A binder for this site on the KTSC domain-containing protein from Sphingobacterium has to solve a problem of mixed chemistry. Aromatic side chains on the target's strands lie beside a partly polar helix and several charged groups, so the binder must cover nonpolar surface without leaving those polar groups buried and unpaired. Every structure and outcome described here is a prediction, and no binding measurement enters the account.

Target sequence: MMNFNRKFEHTVDGKQILFDVTYDPSTHHFQVLENGQEVGYLLKFDMTQRVWSTEGTVEPALPAEELALLVQKNFGHFV

Starting nanobody, numbered sequentially along the chain: QVQLVESGGGLAQAGGSLRLSCAASGRTLSSYLMAWFRQPPGKEREFVAAGIWSRGETYYADSVKGRFTISRDNAKNTVYLQMNSLKPEDTAVYYCAADDNLLLIIFPGYRYWGQGTQVTVSS

In the starting model, the binder's CDR3 loop lies across the target's aromatic residues and reaches the helix around Q72, while CDR2 and the adjoining framework meet the target near its C terminus. Each step alters the running best and is compared with it.

## Step 1: positions 59 and 107

The changes are Y to L at position 59 and F to L at position 107. In CDR2, Y59 rests against the target's K73, and in CDR3, F107 touches the target's H28, F45, M47 and W52.

The pair ranks better and is carried forward. L59 keeps K73 and adds G76, H77 and F78, L107 trades M47 for F30, and the binder's I106 gains contact with F75. The smaller leucines may settle more closely into the surface, although neither can be credited alone.

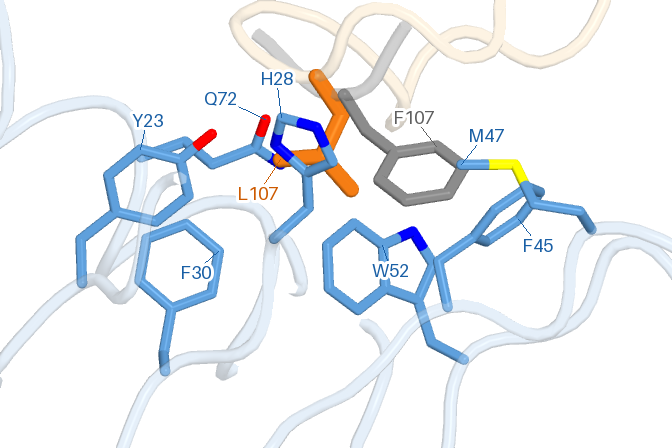
F to L at position 107 near the target's H28, F30, F45 and W52, with the old side chain gray, the new one orange and target residues blue. Here and below, any dashes link polar atoms that lie close in one sampled model; some don't hold up in repeat predictions, and the text doesn't count them.

## Step 2: position 106

This step changes I to V at position 106, where the CDR3 isoleucine touches the target's F30, Q72 and F75 and its backbone hydrogen-bonds to Q72.

The variant ranks worse. Valine retains Q72 but loses both phenylalanines, and a backbone bond between the binder's T58 and the target's V79 also disappears. Isoleucine's extra carbon probably supplies the reach to those rings.

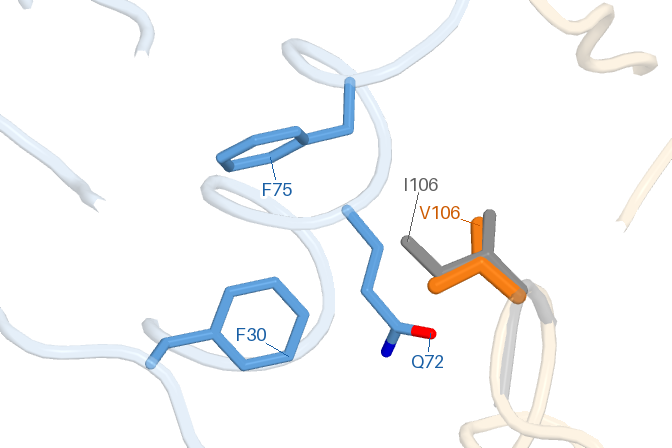
I to V at position 106, with the target's F30, Q72 and F75.

## Step 3: positions 104 and 107

Both changes are L to K, at positions 104 and 107 of CDR3. L104 leans on the target's F45, and L107 sits among H28, F30, F45 and W52.

Together they are predicted to be very harmful, and the binder can no longer be placed reliably. Burying charged amines among aromatic rings is a likely cost, though either lysine could be responsible.

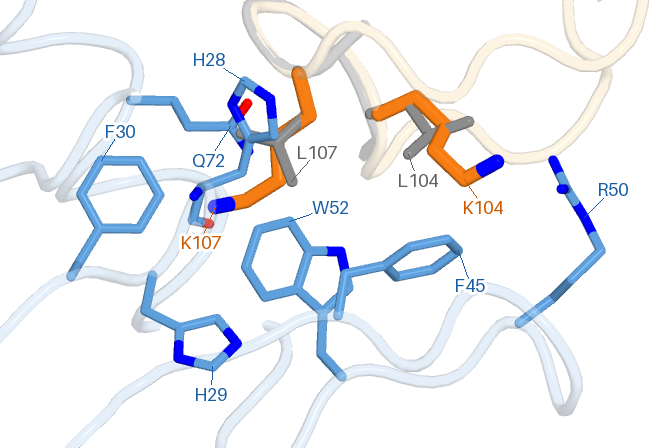
L to K at positions 104 and 107, laid onto the earlier design's pose near the target's F30, F45 and W52.

## Step 4: position 104

Here the change is L to Y at position 104, replacing the leucine that meets the target's F45.

The design ranks far worse, with no dependable binding geometry. An aromatic partner evidently does not guarantee that a ring will fit, and tyrosine may be too long or too rigid for this space.

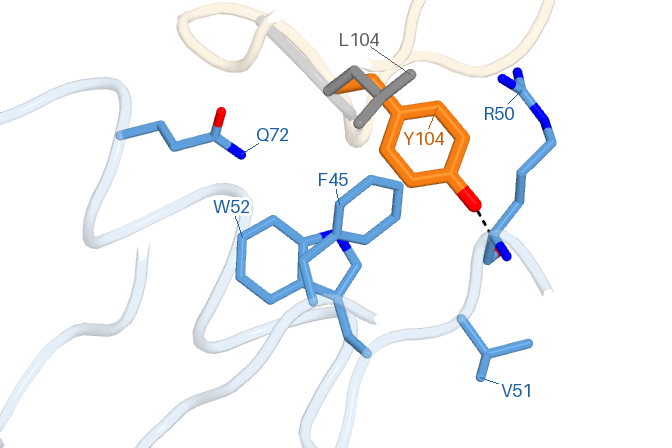
L to Y at position 104, beside the target's F45, R50 and W52.

## Step 5: positions 103 and 104

This step combines L to Q at position 103 with L to G at position 104. L103 touches the target's W52, E65 and L69 and makes backbone hydrogen bonds to W52 and Q72, while L104 contacts F45.

The combination is predicted to be strongly harmful. Q103 preserves the backbone bonds but loses L69, and G104 only grazes the target. Among other shifts, the binder's E57, L59 and I105 lose contacts with the target's K73 or Q72. Reduced nonpolar burial plausibly explains the decline, suggesting that the backbone bonds are insufficient by themselves.

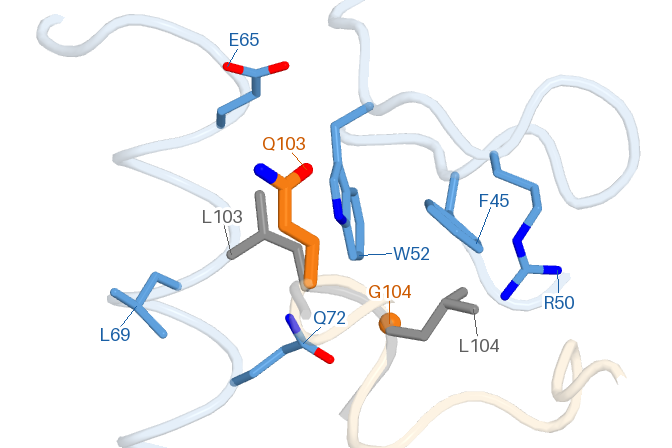
L to Q at position 103 and L to G at position 104, with the target's F45, W52, E65 and L69.

## Step 6: positions 55 and 108

The changes are R to I at position 55 and P to Y at position 108. R55 in CDR2 holds a positive charge near the target's K73, and P108 in CDR3 rests against H28.

This variant ranks far worse, and its position on the target is uncertain. Tyrosine could crowd H28 or release a bend held by proline, but the isoleucine may also contribute.

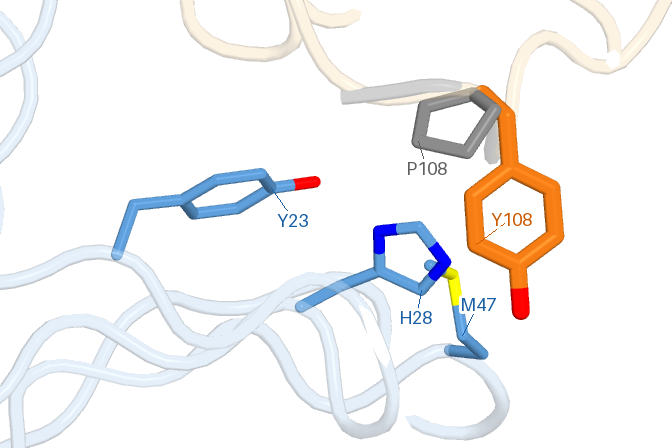
P to Y at position 108, near the target's Y23, H28 and M47.

## Step 7: position 59

The single change is L to V at position 59, whose leucine touches the target's K73, G76, H77 and F78.

It is predicted to be harmless but brings no clear gain, so leucine stays. Valine keeps G76 and F78. Elsewhere, the binder's I105 reaches F78 while I106 loses F30 and F75. The interface seems able to rearrange around a smaller aliphatic residue here.

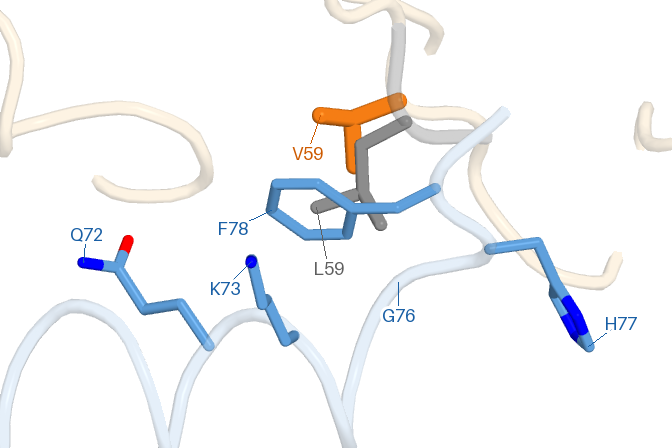
L to V at position 59, with the target's K73, G76, H77 and F78.

## Step 8: position 99

This step changes D to W at position 99, where the CDR3 aspartate forms a salt bridge with the target's R50.

The change is predicted to be very harmful, and no trustworthy complex emerges. Tryptophan cannot balance the arginine's charge, and its bulk may also disturb the base of the loop.

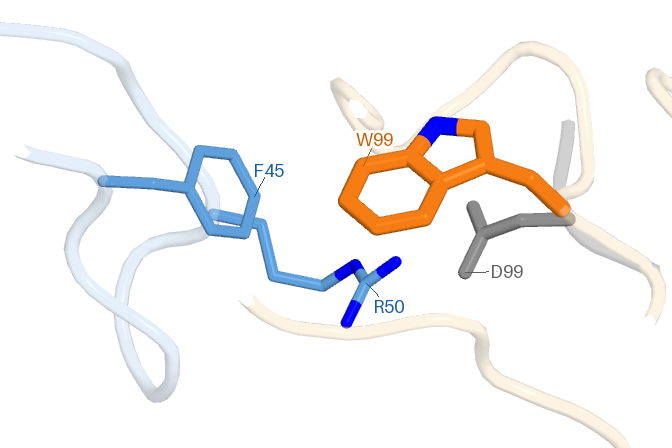
D to W at position 99, laid onto the earlier design's pose near the target's F45 and R50.

## Step 9: positions 99 and 103

D to R at position 99 is paired with L to F at position 103. D99 is the partner of the target's R50, and L103 lies against W52, E65 and L69.

The pair ranks far worse and leaves the binding mode unresolved. Arginine would turn an attraction to R50 into a repulsion, consistent with a need for the acid suggested by step 8. The phenylalanine's own effect cannot be separated.

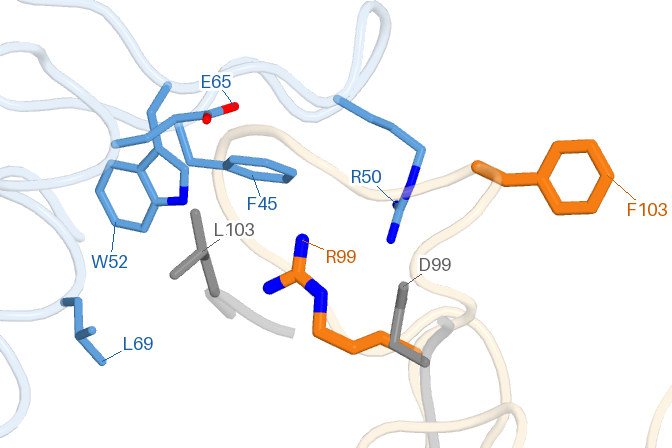
D to R at position 99 and L to F at position 103, laid onto the earlier design's pose near the target's R50, W52 and L69.

## Step 10: position 108

The change is P to Q at position 108, where proline contacts the target's H28.

The result ranks worse, and glutamine only brushes H28. Proline probably offers both a compact contact and a constrained backbone, which neither glutamine nor the earlier tyrosine would reproduce.

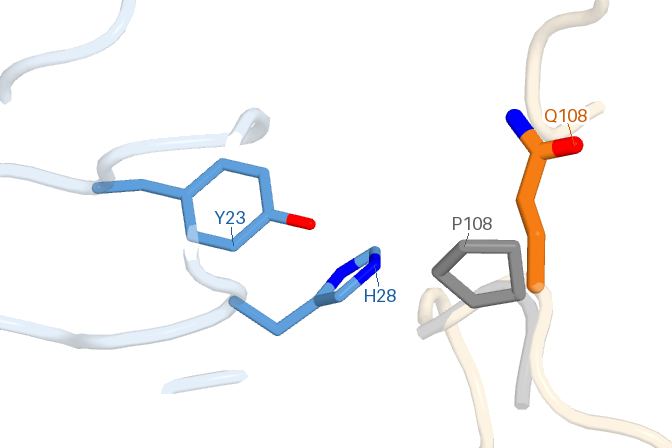
P to Q at position 108, with the target's Y23 and H28.

## Step 11: position 109

This step changes G to F at position 109. The CDR3 glycine makes only glancing contact with the target's M47 and R50.

The change is predicted to be helpful and joins the running best. The new ring lies against H28, F45 and M47, although the binder's I106 loses F75. Phenylalanine probably covers nonpolar surface that glycine leaves open, including the methionine that position 107 gives up in step 1.

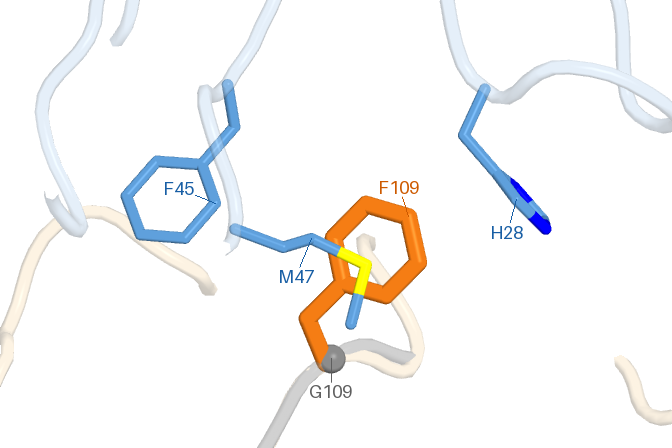
G to F at position 109, with the target's H28, F45 and M47.

## Step 12: position 102

The change is L to P at position 102, a CDR3 residue with no persistent contact with the target.

Proline is predicted to be harmless, ranking about level, and is not adopted. It also stays clear of the target, and the loop apparently tolerates its restricted backbone.

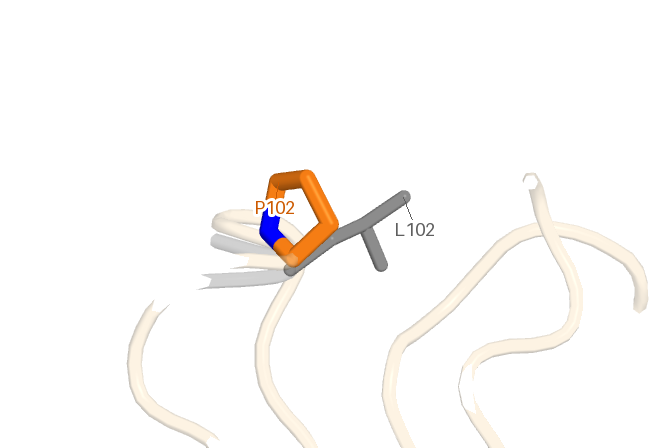
L to P at position 102, with no target residue close enough to be drawn.

## Step 13: position 55

Here the change is R to G at position 55, where the CDR2 arginine lies close to the target's similarly charged K73.

The variant ranks better and becomes the running best. Glycine makes no lasting contact, so relief of repulsion is a plausible cause, perhaps aided by backbone flexibility. Isoleucine also removes this charge in step 6, but the accompanying change at position 108 could mask any benefit.

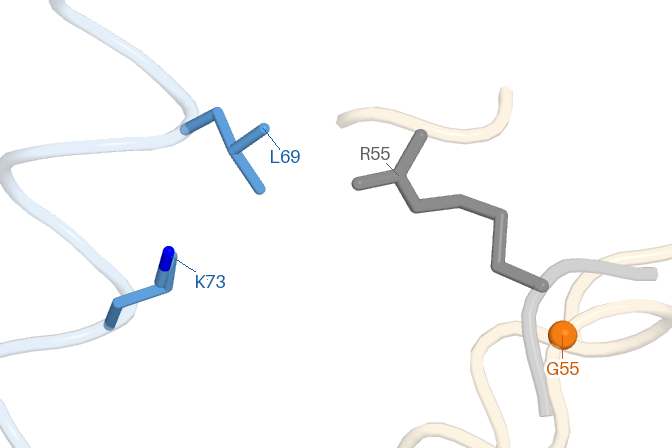
R to G at position 55, near the target's L69 and K73.

## Step 14: position 103

This step changes L to E at position 103, the leucine nestled against the target's W52, E65 and L69.

The substitution is predicted to be severely harmful, with no credible placement of the binder. Glutamate would bring a negative charge into a largely nonpolar contact beside the target's own E65, probably incurring both desolvation and repulsion.

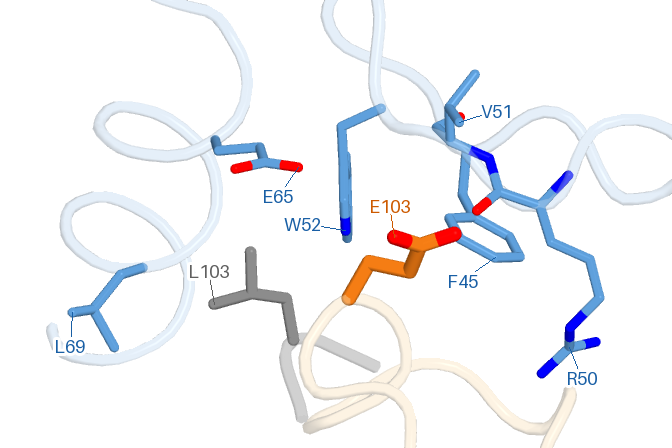
L to E at position 103, laid onto the earlier design's pose near the target's W52, E65 and L69.

## Step 15: positions 101 and 104

The changes are N to W at position 101 and L to I at position 104. Both original CDR3 residues touch the target's F45.

The design ranks far worse. Yet both replacements keep F45, W101 adds R50 and W52, and the binder's I105 gains a backbone bond to Q72. These contacts do not explain the loss, which could stem from either change.

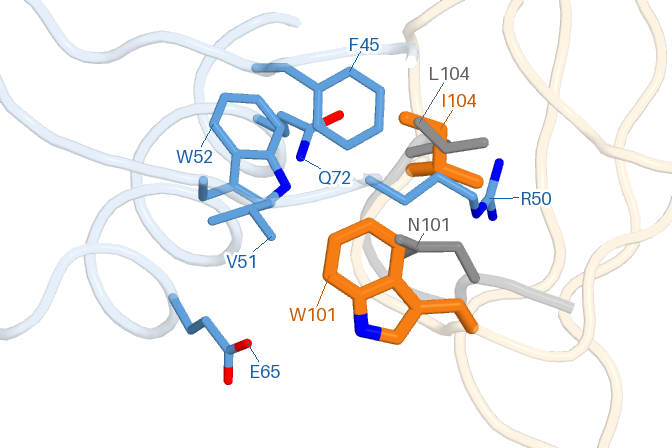
N to W at position 101 and L to I at position 104, with the target's F45, R50 and W52.

## Step 16: positions 34 and 109

M to Y at position 34 accompanies F to G at position 109. M34 in CDR1 has no regular contact with the target, whereas F109 covers H28, F45 and M47.

The pair is predicted to be strongly harmful. Y34 remains away from the target, G109 offers only a backbone bond to R50, and the binder's L107 exchanges Y23 for F45. Losing the ring probably matters, given step 11, but tyrosine might also disturb the nanobody's own packing.

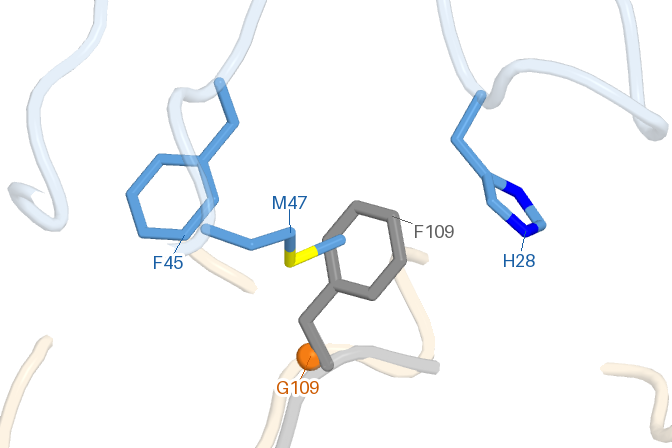
F to G at position 109, with the target's H28, F45 and M47.

## The resulting design

The best design overall comes from step 13 and carries R to G at position 55, Y to L at position 59, F to L at position 107 and G to F at position 109. It ranks far better than the start, and its interface is predicted with confidence.

Final sequence: QVQLVESGGGLAQAGGSLRLSCAASGRTLSSYLMAWFRQPPGKEREFVAAGIWSGGETLYADSVKGRFTISRDNAKNTVYLQMNSLKPEDTAVYYCAADDNLLLIILPFYRYWGQGTQVTVSS

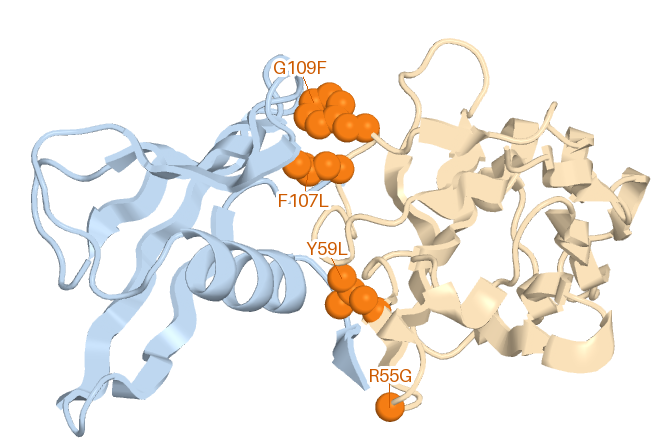
The whole final complex, with the target pale blue, the binder pale orange and side chains that differ from the start as orange spheres.

The predictions favor a closely fitted, nonpolar CDR3. It has leucine at 103 against the target's W52 and L69, leucine at 104 against F45, and isoleucine at 106 reaching F30 and F75. Leucine at 107 meets Y23, F30 and W52, proline at 108 meets H28, and phenylalanine at 109 covers H28, F45 and M47. An aspartate at 99 pairs with R50.

Outside CDR3, the predictions favor leucine or valine at 59 near the target's F78, and glycine over arginine at 55 near K73. The model also retains backbone bonds from the binder's T58 and Y60 to V79 and H77, and a salt bridge from its D62 to R6, though no step alters these residues. The changes to avoid are those that put charge into the nonpolar contacts, remove the acid facing R50, add bulk at 104, shorten 106 or replace the proline at 108.